# Mutating a minibinder against mannose-6-phosphate isomerase

Target, mannose-6-phosphate isomerase: MEPVNLDESFASFDETWAPRIAAELNDYAVKVAKLDGEFVWHAHDETDELFLVRDGRLRIEFRDRDDAVLGSGDLLVVPRGVEHRPVALEPTEVLLVEPTETLNTGDVEASDLTHGDPERLS

Starting binder: SEEIKKFIKEYYRNNGFISQELKKILVDYAIKNGLAKQDPEDPNVYFIDFEYKGYRLKAIVLKKSDGTLLMMHEIKRIKKNQ

The two are predicted to dock like this:
């Protein structure tokens, strides 16, 4: 196993609002993203979402409670079902944590898209 | 659909990065096939959530006035029933 250097991860792309998988832990992905400006109101009905600000300043707006402002080193878990809108008050680097798998109730045919996907950052 | 297959392959090949071209391909496919839900409060926002050959494709899309797409997306592998 090799450590992931976050400076190198963030240096590898420029697009905002386009998360990249930096690592996996159990059935969760640790993603890195660059944020600038506002996104949209949304909620994740089935999953909590972790925001960790590595650098910058992020306001997470809520409809039903006070907004949260995160600076470098702050983290916040937005519970499932809670509608929010992320607003980067300046160029901001974040880590996100969310699941990589979901259950279904039907059979799913393995196809030529079946992959071992072990070295996503290498 | 060859378009969605390409989208999934590039997603994994590039550790989750998707070009503007591929974002437009996904959005156009989803709208054409009734797989995109427009936000009733913001006509520039779409929610996409559908299955393709063992993957769940989920995306939150903002179409900016200049035509560029901001897209937060995830692709998940689907586990079989227990």
């Amino acid at each position: 196993m090799e450590p992931v250097n976050l400076d190198e991860s963030f240096a590898s792309f420029d697009e905002t609002w386009a998360p990249r998988i930096a690592a996996e832990l159990n059935d969760y992905a640790v993603k890195v993203a660059k944020l600038d400006g506002e996104f949209v109101w949304h909620a994740h009905d089935e999953t909590d979402e972790l925001f960790l600000v590595r650098d910058g300043r992020l306001r997470i707006e809520f409809r039903d409670r006070d907004d949260a402002v995160l600076g470098s080193g702050d983290l916040l878990v937005v519970p499932r079902g809670v509608e929010h809108r992320p607003v980067a008050l300046e160029p901001t680097e974040v880590l996100l944590v969310e699941p990589t798998e979901t259950l279904n109730t039907g059979d799913v045919e393995a196809s030529d898209l079946t992959h071992g996907d072990p070295e996503r950052l290498s | 659909s060859e378009e969605i297959k390409k989208f999934i392959k590039e997603y994994y090949r590039n550790n989750g990065f998707i070009s503007q071209e591929l974002k437009k391909i996904l959005v156009d496919y989803a709208i054409k096939n009734g797989l995109a839900k427009q936000d009733p409060e913001d006509p520039n926002v779409y929610f996409i959530d559908f299955e393709y050959k063992g993957y769940r494709l989920k995306a939150i899309v903002l179409k900016k006035s200049d035509g560029t797409l901001l897209m937060m997306h995830e692709i998940k592998r689907i586990k079989k029933n227990q």

No experiments stand behind these structures or binding outcomes; all are predictions.

## Y12L and F17M

When Y12L and F17M were introduced, the predicted complex was weaker than with the starting design, which remained the parent. Binder Tyr12 in helix 1 had no consistent target contact, while the loop residue Phe17 lay against target Arg20. An aromatic face suits an arginine neighbour, so methionine may have been a poor substitute, but the variant could not be placed reliably enough to check.

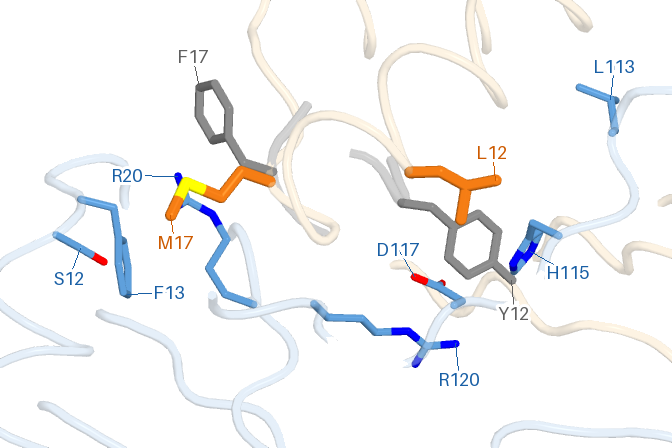
Y12L and F17M overlaid on the parent's pose, with old side chains gray, new ones orange and target residues, including Phe13, Arg20 and His115, blue. Only one of the repeated predictions is pictured each time, with dashes for its possible hydrogen bonds; the text goes by what most predictions agree on, which may be fewer bonds.

## D39S and R56Y

D39S with R56Y had the advantage over the parent in predicted binding, and both were carried forward. Binder loop position 39 had no lasting contact either way. In strand 2, Arg56 had formed a salt bridge with target Glu46 and rested on Thr102, whereas Tyr56 only grazed Thr102.

Elsewhere, binder Phe47 gained contact with target His42, and binder Lys53 hydrogen-bonded to the backbone of target Ser122. These gains may have outweighed both the lost bridge and a new approach between like charges, binder Glu41 and target Glu83.

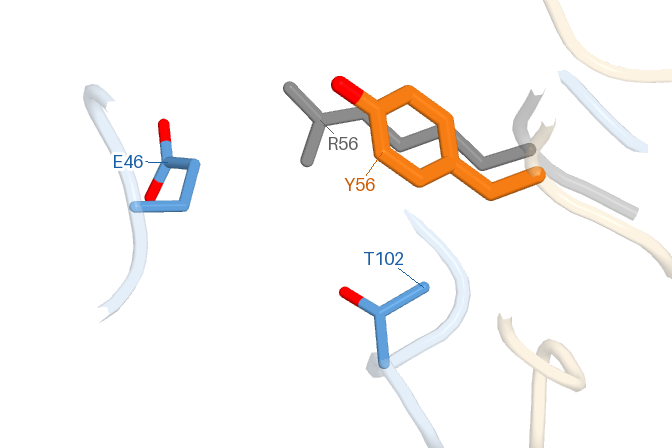
R56Y beside target Glu46 and Thr102.

## L70I and I75V

With L70I and I75V, both in strand 3, predicted binding improved, making this the new parent. Binder Leu70 had contacted target Trp17, and Ile70 reached Phe39 as well. Position 75 only brushed target Thr100 before and after. A better fit of isoleucine against the aromatic patch is plausible, although neither mutation was tried alone.

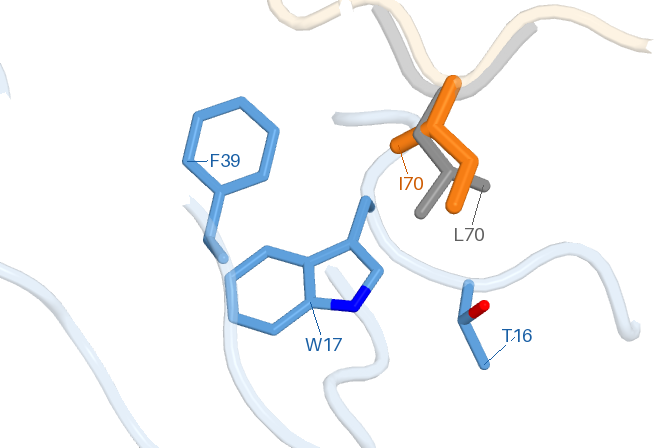
L70I with target Thr16, Trp17 and Phe39.

## Y12M and K58I

In the Y12M and K58I variant, the modelled interaction was disfavoured, so the parent stayed. Binder Tyr12 by now lay against target Pro118, and methionine kept that contact. Lys58 in strand 2 had hydrogen-bonded to target His44 and the Ala43 backbone, which isoleucine's hydrocarbon side chain cannot do. That loss probably contributed, though other contacts went too, including the bond from binder Lys5 to target Ser122.

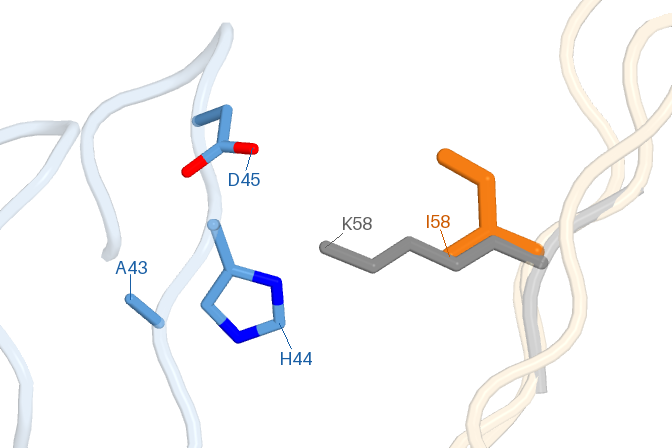
K58I near target Ala43, His44 and Asp45.

## Y11K and E41L

Introducing Y11K and E41L made the predicted complex far weaker, and both were dropped. In the parent, helix 1 residue Tyr11 sat against target Ile21, and loop residue Glu41 formed a salt bridge with target Arg63. The variant had no dependable binding mode. Removing the bridge and putting a charge beside a hydrophobic residue may have cost more than any relief of repulsion from target Glu83.

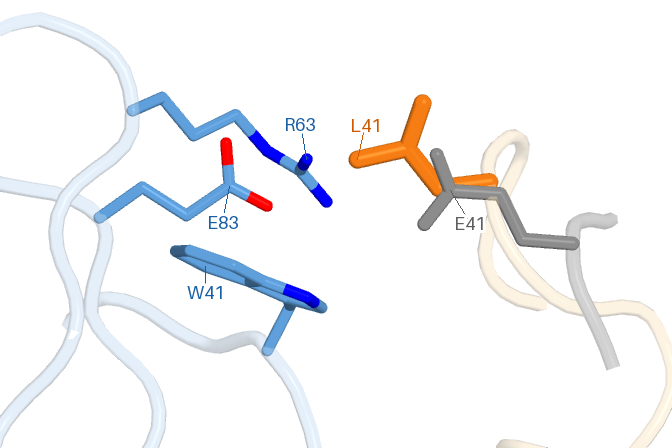
E41L with target Trp41, Arg63 and Glu83.

## Y55S and K80W

Between Y55S with K80W and the parent, predicted binding favoured the parent by a wide margin. Binder Tyr55 in strand 2 had covered target Thr114, Pro118 and Leu121, while loop residue Lys80 touched target Leu113. Serine is too small to replace that ring surface, and tryptophan may have been too bulky, but no trustworthy complex emerged to confirm either idea.

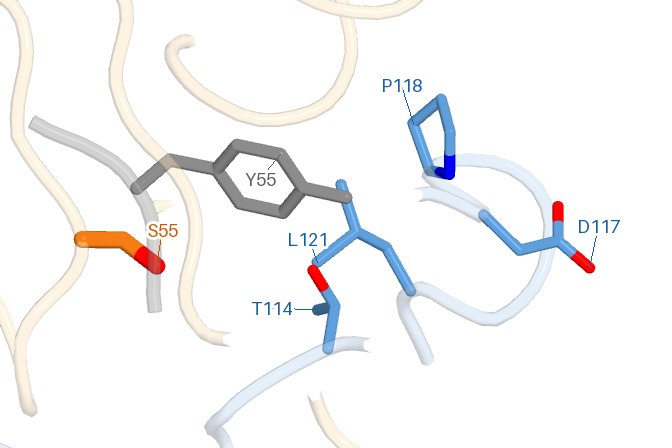
Y55S overlaid on the parent's pose, near target Thr114, Pro118 and Leu121.

## Y11L and M72P

With Y11L and M72P, predicted binding suffered badly, and the parent was kept. Binder Tyr11 had contacted target Ile21, and Met72 in strand 3 had nestled among target Trp17, Pro19 and Phe39. The variant's placement was uncertain. Proline lacks methionine's reach and the backbone NH used in strand pairing, making it a natural suspect, though losing the ring at 11 could also have mattered.

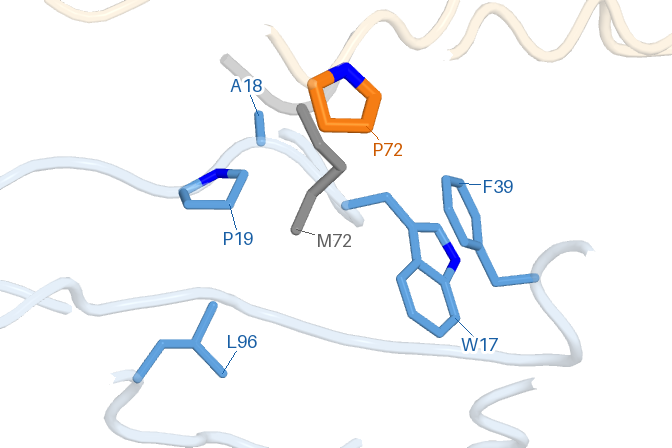
M72P among target Trp17, Pro19, Phe39 and Leu96.

## K5T and R77S

Under K5T and R77S, the computed interaction was strongly disfavoured, and neither was retained. Binder Lys5 in helix 1 had lain along target Leu121 and Ser122, bonding to the latter's backbone. Arg77 in strand 3 had paired backbone to backbone with target Thr100 and Thr102 and hydrogen-bonded to Gly116. The shorter replacements probably could not span the same distances, although the variant gave no reliable geometry to inspect.

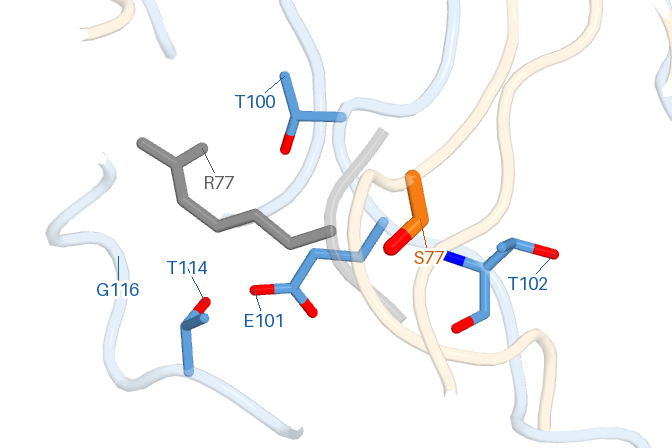
R77S overlaid on the parent's pose, with target Thr100, Thr102 and Gly116.

## I60M and R77K

When I60M and R77K went in, the modelled complex was weaker, leaving the parent in place. Binder Met60 in strand 2 touched target Phe39 and His42, as isoleucine had. Lys77 preserved the backbone pairing but lost target Gly116, suggesting that arginine's guanidinium group offered more than positive charge. Binder Tyr12 and Tyr55 also lost target Pro118, and the salt bridge from binder Arg13 to target Glu119 disappeared.

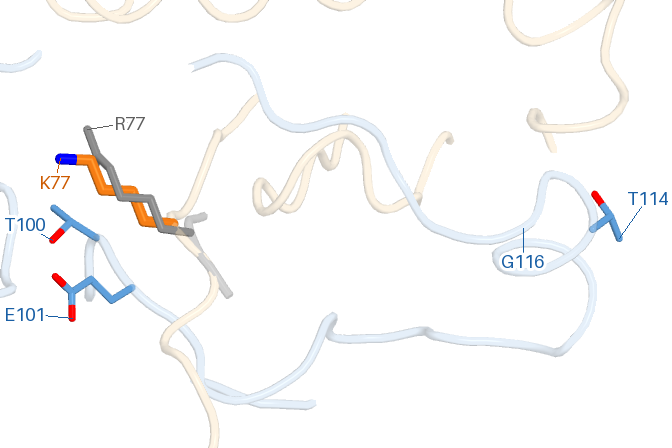
R77K near target Thr100, Glu101, Thr114 and Gly116.

## R13D and E74K

R13D with E74K lost heavily to the parent in predicted binding. Binder Arg13 in helix 1 had paired with target Glu119, which aspartate would be expected to repel. Glu74 in strand 3 sat close to target Glu98, so lysine looked helpful on charge alone, although target Lys31 was also nearby. With no credible arrangement for the variant, the effects of the two reversals could not be separated.

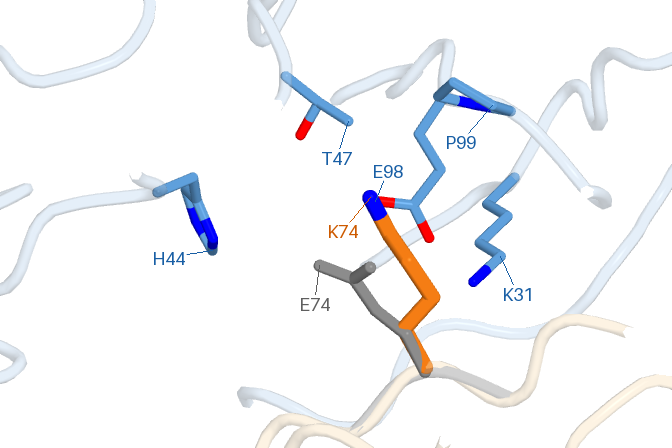
E74K overlaid on the parent's pose, near target Lys31, His44 and Glu98.

## K76E and K79E

As for K76E and K79E, predicted binding fell sharply, and the pair was discarded. Both lysines belonged to binder strand 3. Lys76 ran along target Pro99 through Thr102, while Lys79 formed a salt bridge with target Glu101 and backbone bonds with Thr102 and Asn104. The variant did not dock convincingly, perhaps because the new carboxylates faced an already acidic stretch.

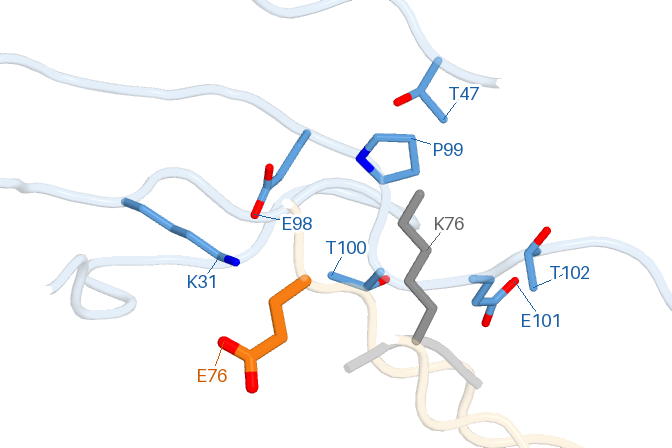
K76E overlaid on the parent's pose, beside target Glu98 through Thr102.

## L62K and N81W

In the L62K and N81W variant, the predicted interaction was heavily disfavoured, so the parent stood. Binder Leu62 in strand 2 had made hydrophobic contact with target Val40, and loop residue Asn81 had bonded to the backbone of target Asn104. A charge at the first site and a large ring at the second could each have interfered, but the modelled placement was too uncertain to tell.

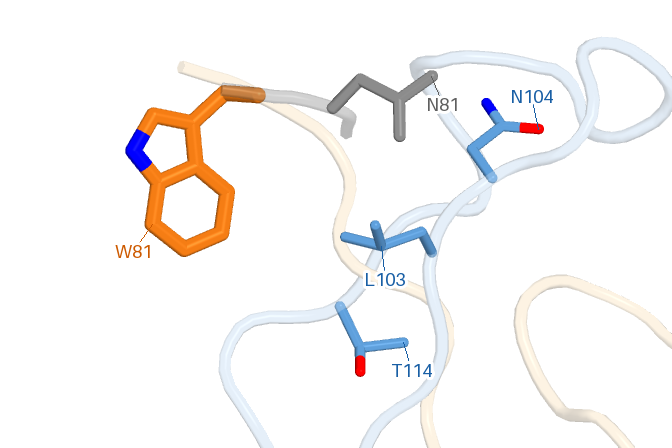
N81W overlaid on the parent's pose, with target Leu103, Asn104 and Thr114.

## Y12W and F17K

Adding Y12W and F17K gave a much weaker predicted complex, and neither was kept. Binder Tyr12 had rested on target Pro118, and binder Phe17 on target Arg20. No clear binding mode remained. Lysine may have repelled the arginine where a ring had suited it, and tryptophan may have crowded the proline site.

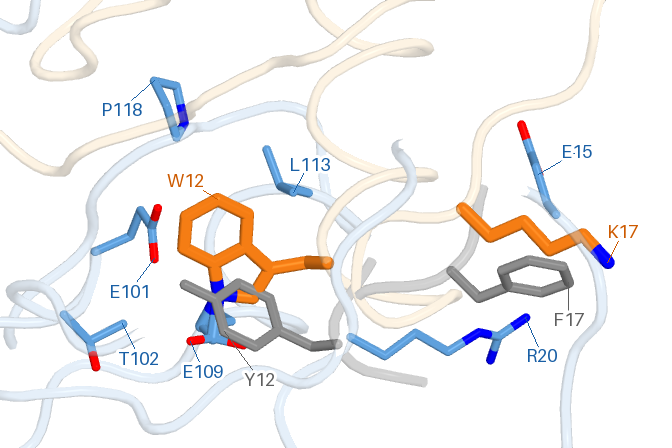
Y12W and F17K with target residues including Glu15, Arg20 and Pro118.

## K23F and R77L

Against K23F with R77L, the parent held a large advantage in predicted binding. Binder Lys23 in helix 2 had formed a salt bridge with target Glu15, and binder Arg77 had bonded to the backbone of target Gly116. Neither hydrophobic side chain can supply those polar interactions, which may be why the variant lacked a well-defined position on the target.

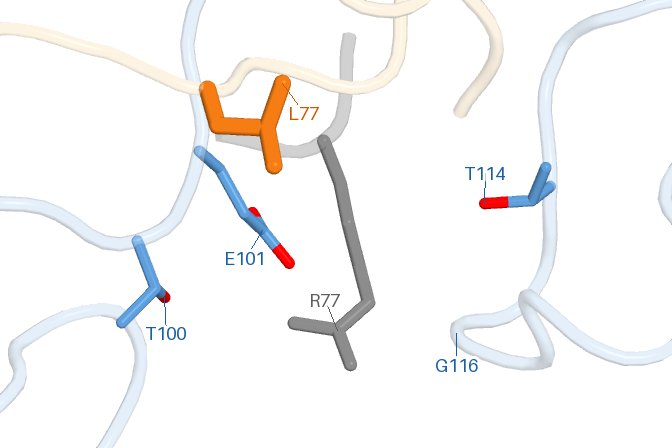
R77L overlaid on the parent's pose, near target Thr100, Glu101 and Gly116.

## K5F and K23Y

With K5F and K23Y, computed binding suffered greatly, and the parent was unchanged. The binder lysines had reached the target's Ser122 backbone and Glu15, respectively. Rigid rings probably substituted poorly for flexible chains with charged tips, though the variant's own contacts could not be read with confidence.

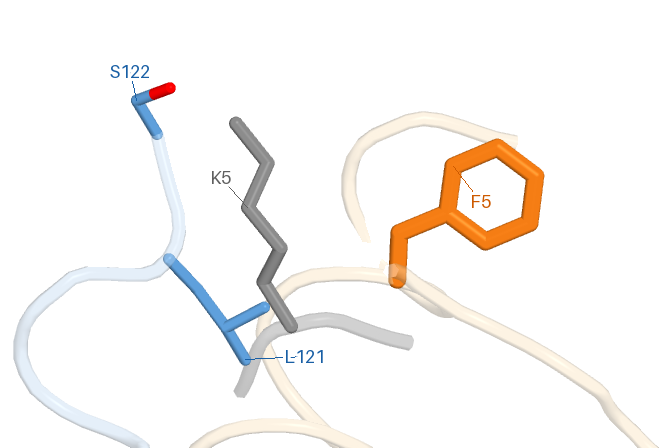
K5F overlaid on the parent's pose, beside target Leu121 and Ser122.

## F17Y and K80E

Under F17Y and K80E, the predicted interaction was favoured, and this variant became the parent. Both binder loop positions kept their partners, Tyr17 against target Arg20 and Glu80 against target Leu113. Tyrosine preserved the ring that methionine and lysine had removed, but the unchanged contacts did not explain the gain.

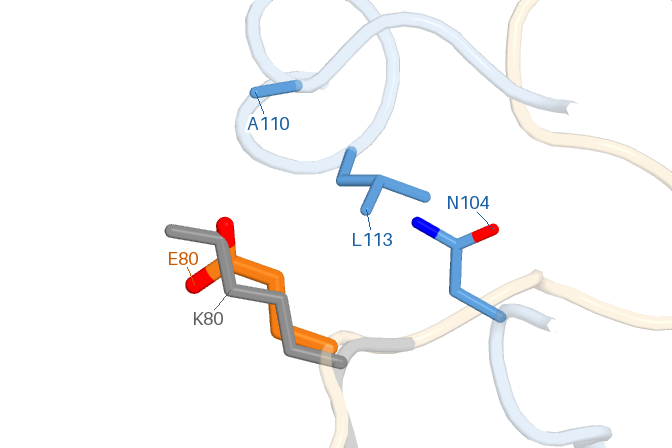
K80E with target Asn104, Ala110 and Leu113.

## N15G and Y56R

When N15G and Y56R were introduced, the predicted complex was far weaker, and both were rejected. Binder loop residue Gly15 kept the backbone bond to target Ile21 but lost asparagine's packing there. Arg56 regained its bridge to target Glu46 and fuller contact with Thr102.

Elsewhere, binder Tyr17 gained a hydrogen bond to target Glu15, but binder Lys5 lost target Leu121 and binder Arg13 lost target Glu119. Arginine at 56 was thus on the losing side in both comparisons, possibly because its bridge came at the expense of other contacts. Each comparison included a second mutation, however.

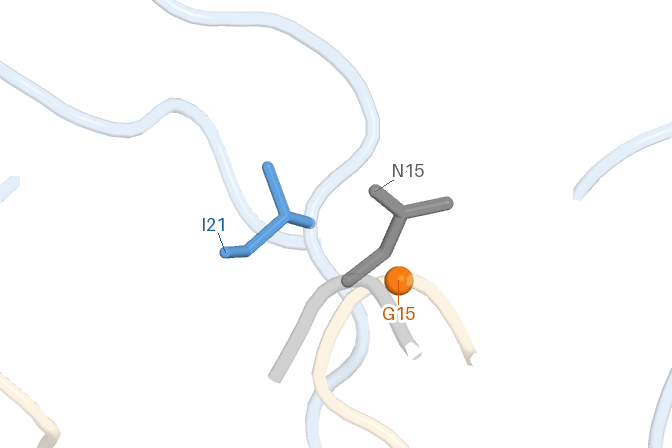
N15G beside target Ile21.

## Y12A and K79H

Y12A with K79H fell far behind the parent in predicted binding and was not adopted. The binder shifted on the target. His79 held no steady contact, giving up lysine's bridge to target Glu101 and backbone bonds to Thr102 and Asn104. Binder Ala12 met target Leu103 instead of Pro118, and binder Tyr11 picked up target Thr100 and Leu103, while helix 1 lost contacts with target Glu119 and Leu121. Weakening helix and strand anchors together may have allowed the shift.

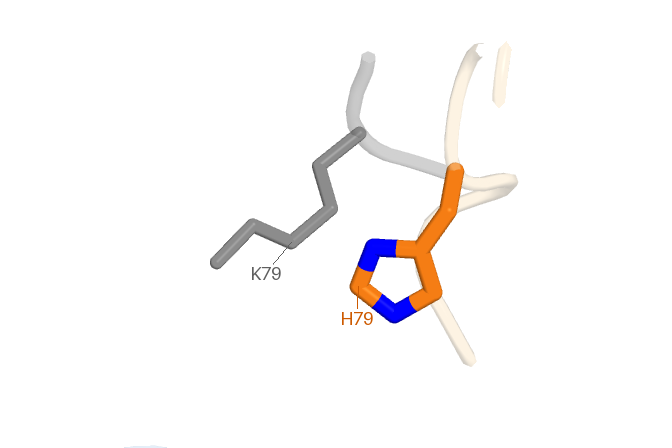
K79H with the parent binder overlaid on the new pose, where no target residue is near enough to draw.

## The best design and what this target wants

The best design carried F17Y, D39S, R56Y, L70I, I75V and K80E. It was predicted to bind far better than the start, with a confidently modelled interface.

Final binder: SEEIKKFIKEYYRNNGYISQELKKILVDYAIKNGLAKQSPEDPNVYFIDFEYKGYYLKAIVLKKSDGTLIMMHEVKRIKENQ

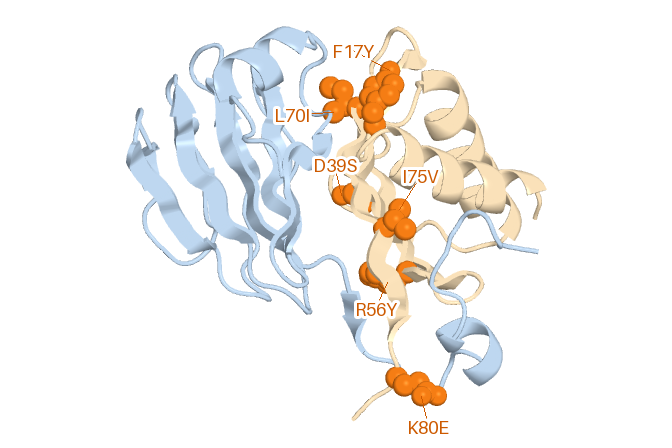
The final complex, with the target pale blue, the binder pale orange and side chains that differ from the start as orange spheres.

Because mutations came in pairs, preferences at single positions are inferences. The predictions favour a binder whose strand 3 pairs with the backbone of target Thr100, Thr102 and Asn104 and carries long, basic side chains: Lys76, Arg77 reaching target Gly116, and Lys79 bridging to target Glu101. They also favour hydrophobic residues at binder positions 60, 62, 70 and 72, against target Trp17, Pro19, Phe39, Val40 and His42.

Around that core, the preferred binder has aromatic rings at 11 for target Ile21, at 17 for target Arg20, and at 12 and 55 for target Pro118. Its Lys5, Arg13, Lys23, Glu41 and Lys58 supply polar partners for target Ser122, Glu119, Glu15, Arg63 and His44, respectively.

The predictions argue against acids at binder positions 13, 76 and 79, proline in strand 3, charges on hydrophobic contacts, and short or nonpolar replacements for the long polar side chains. Judge any added salt bridge by the whole interface, since the favoured design did without the one between binder position 56 and target Glu46.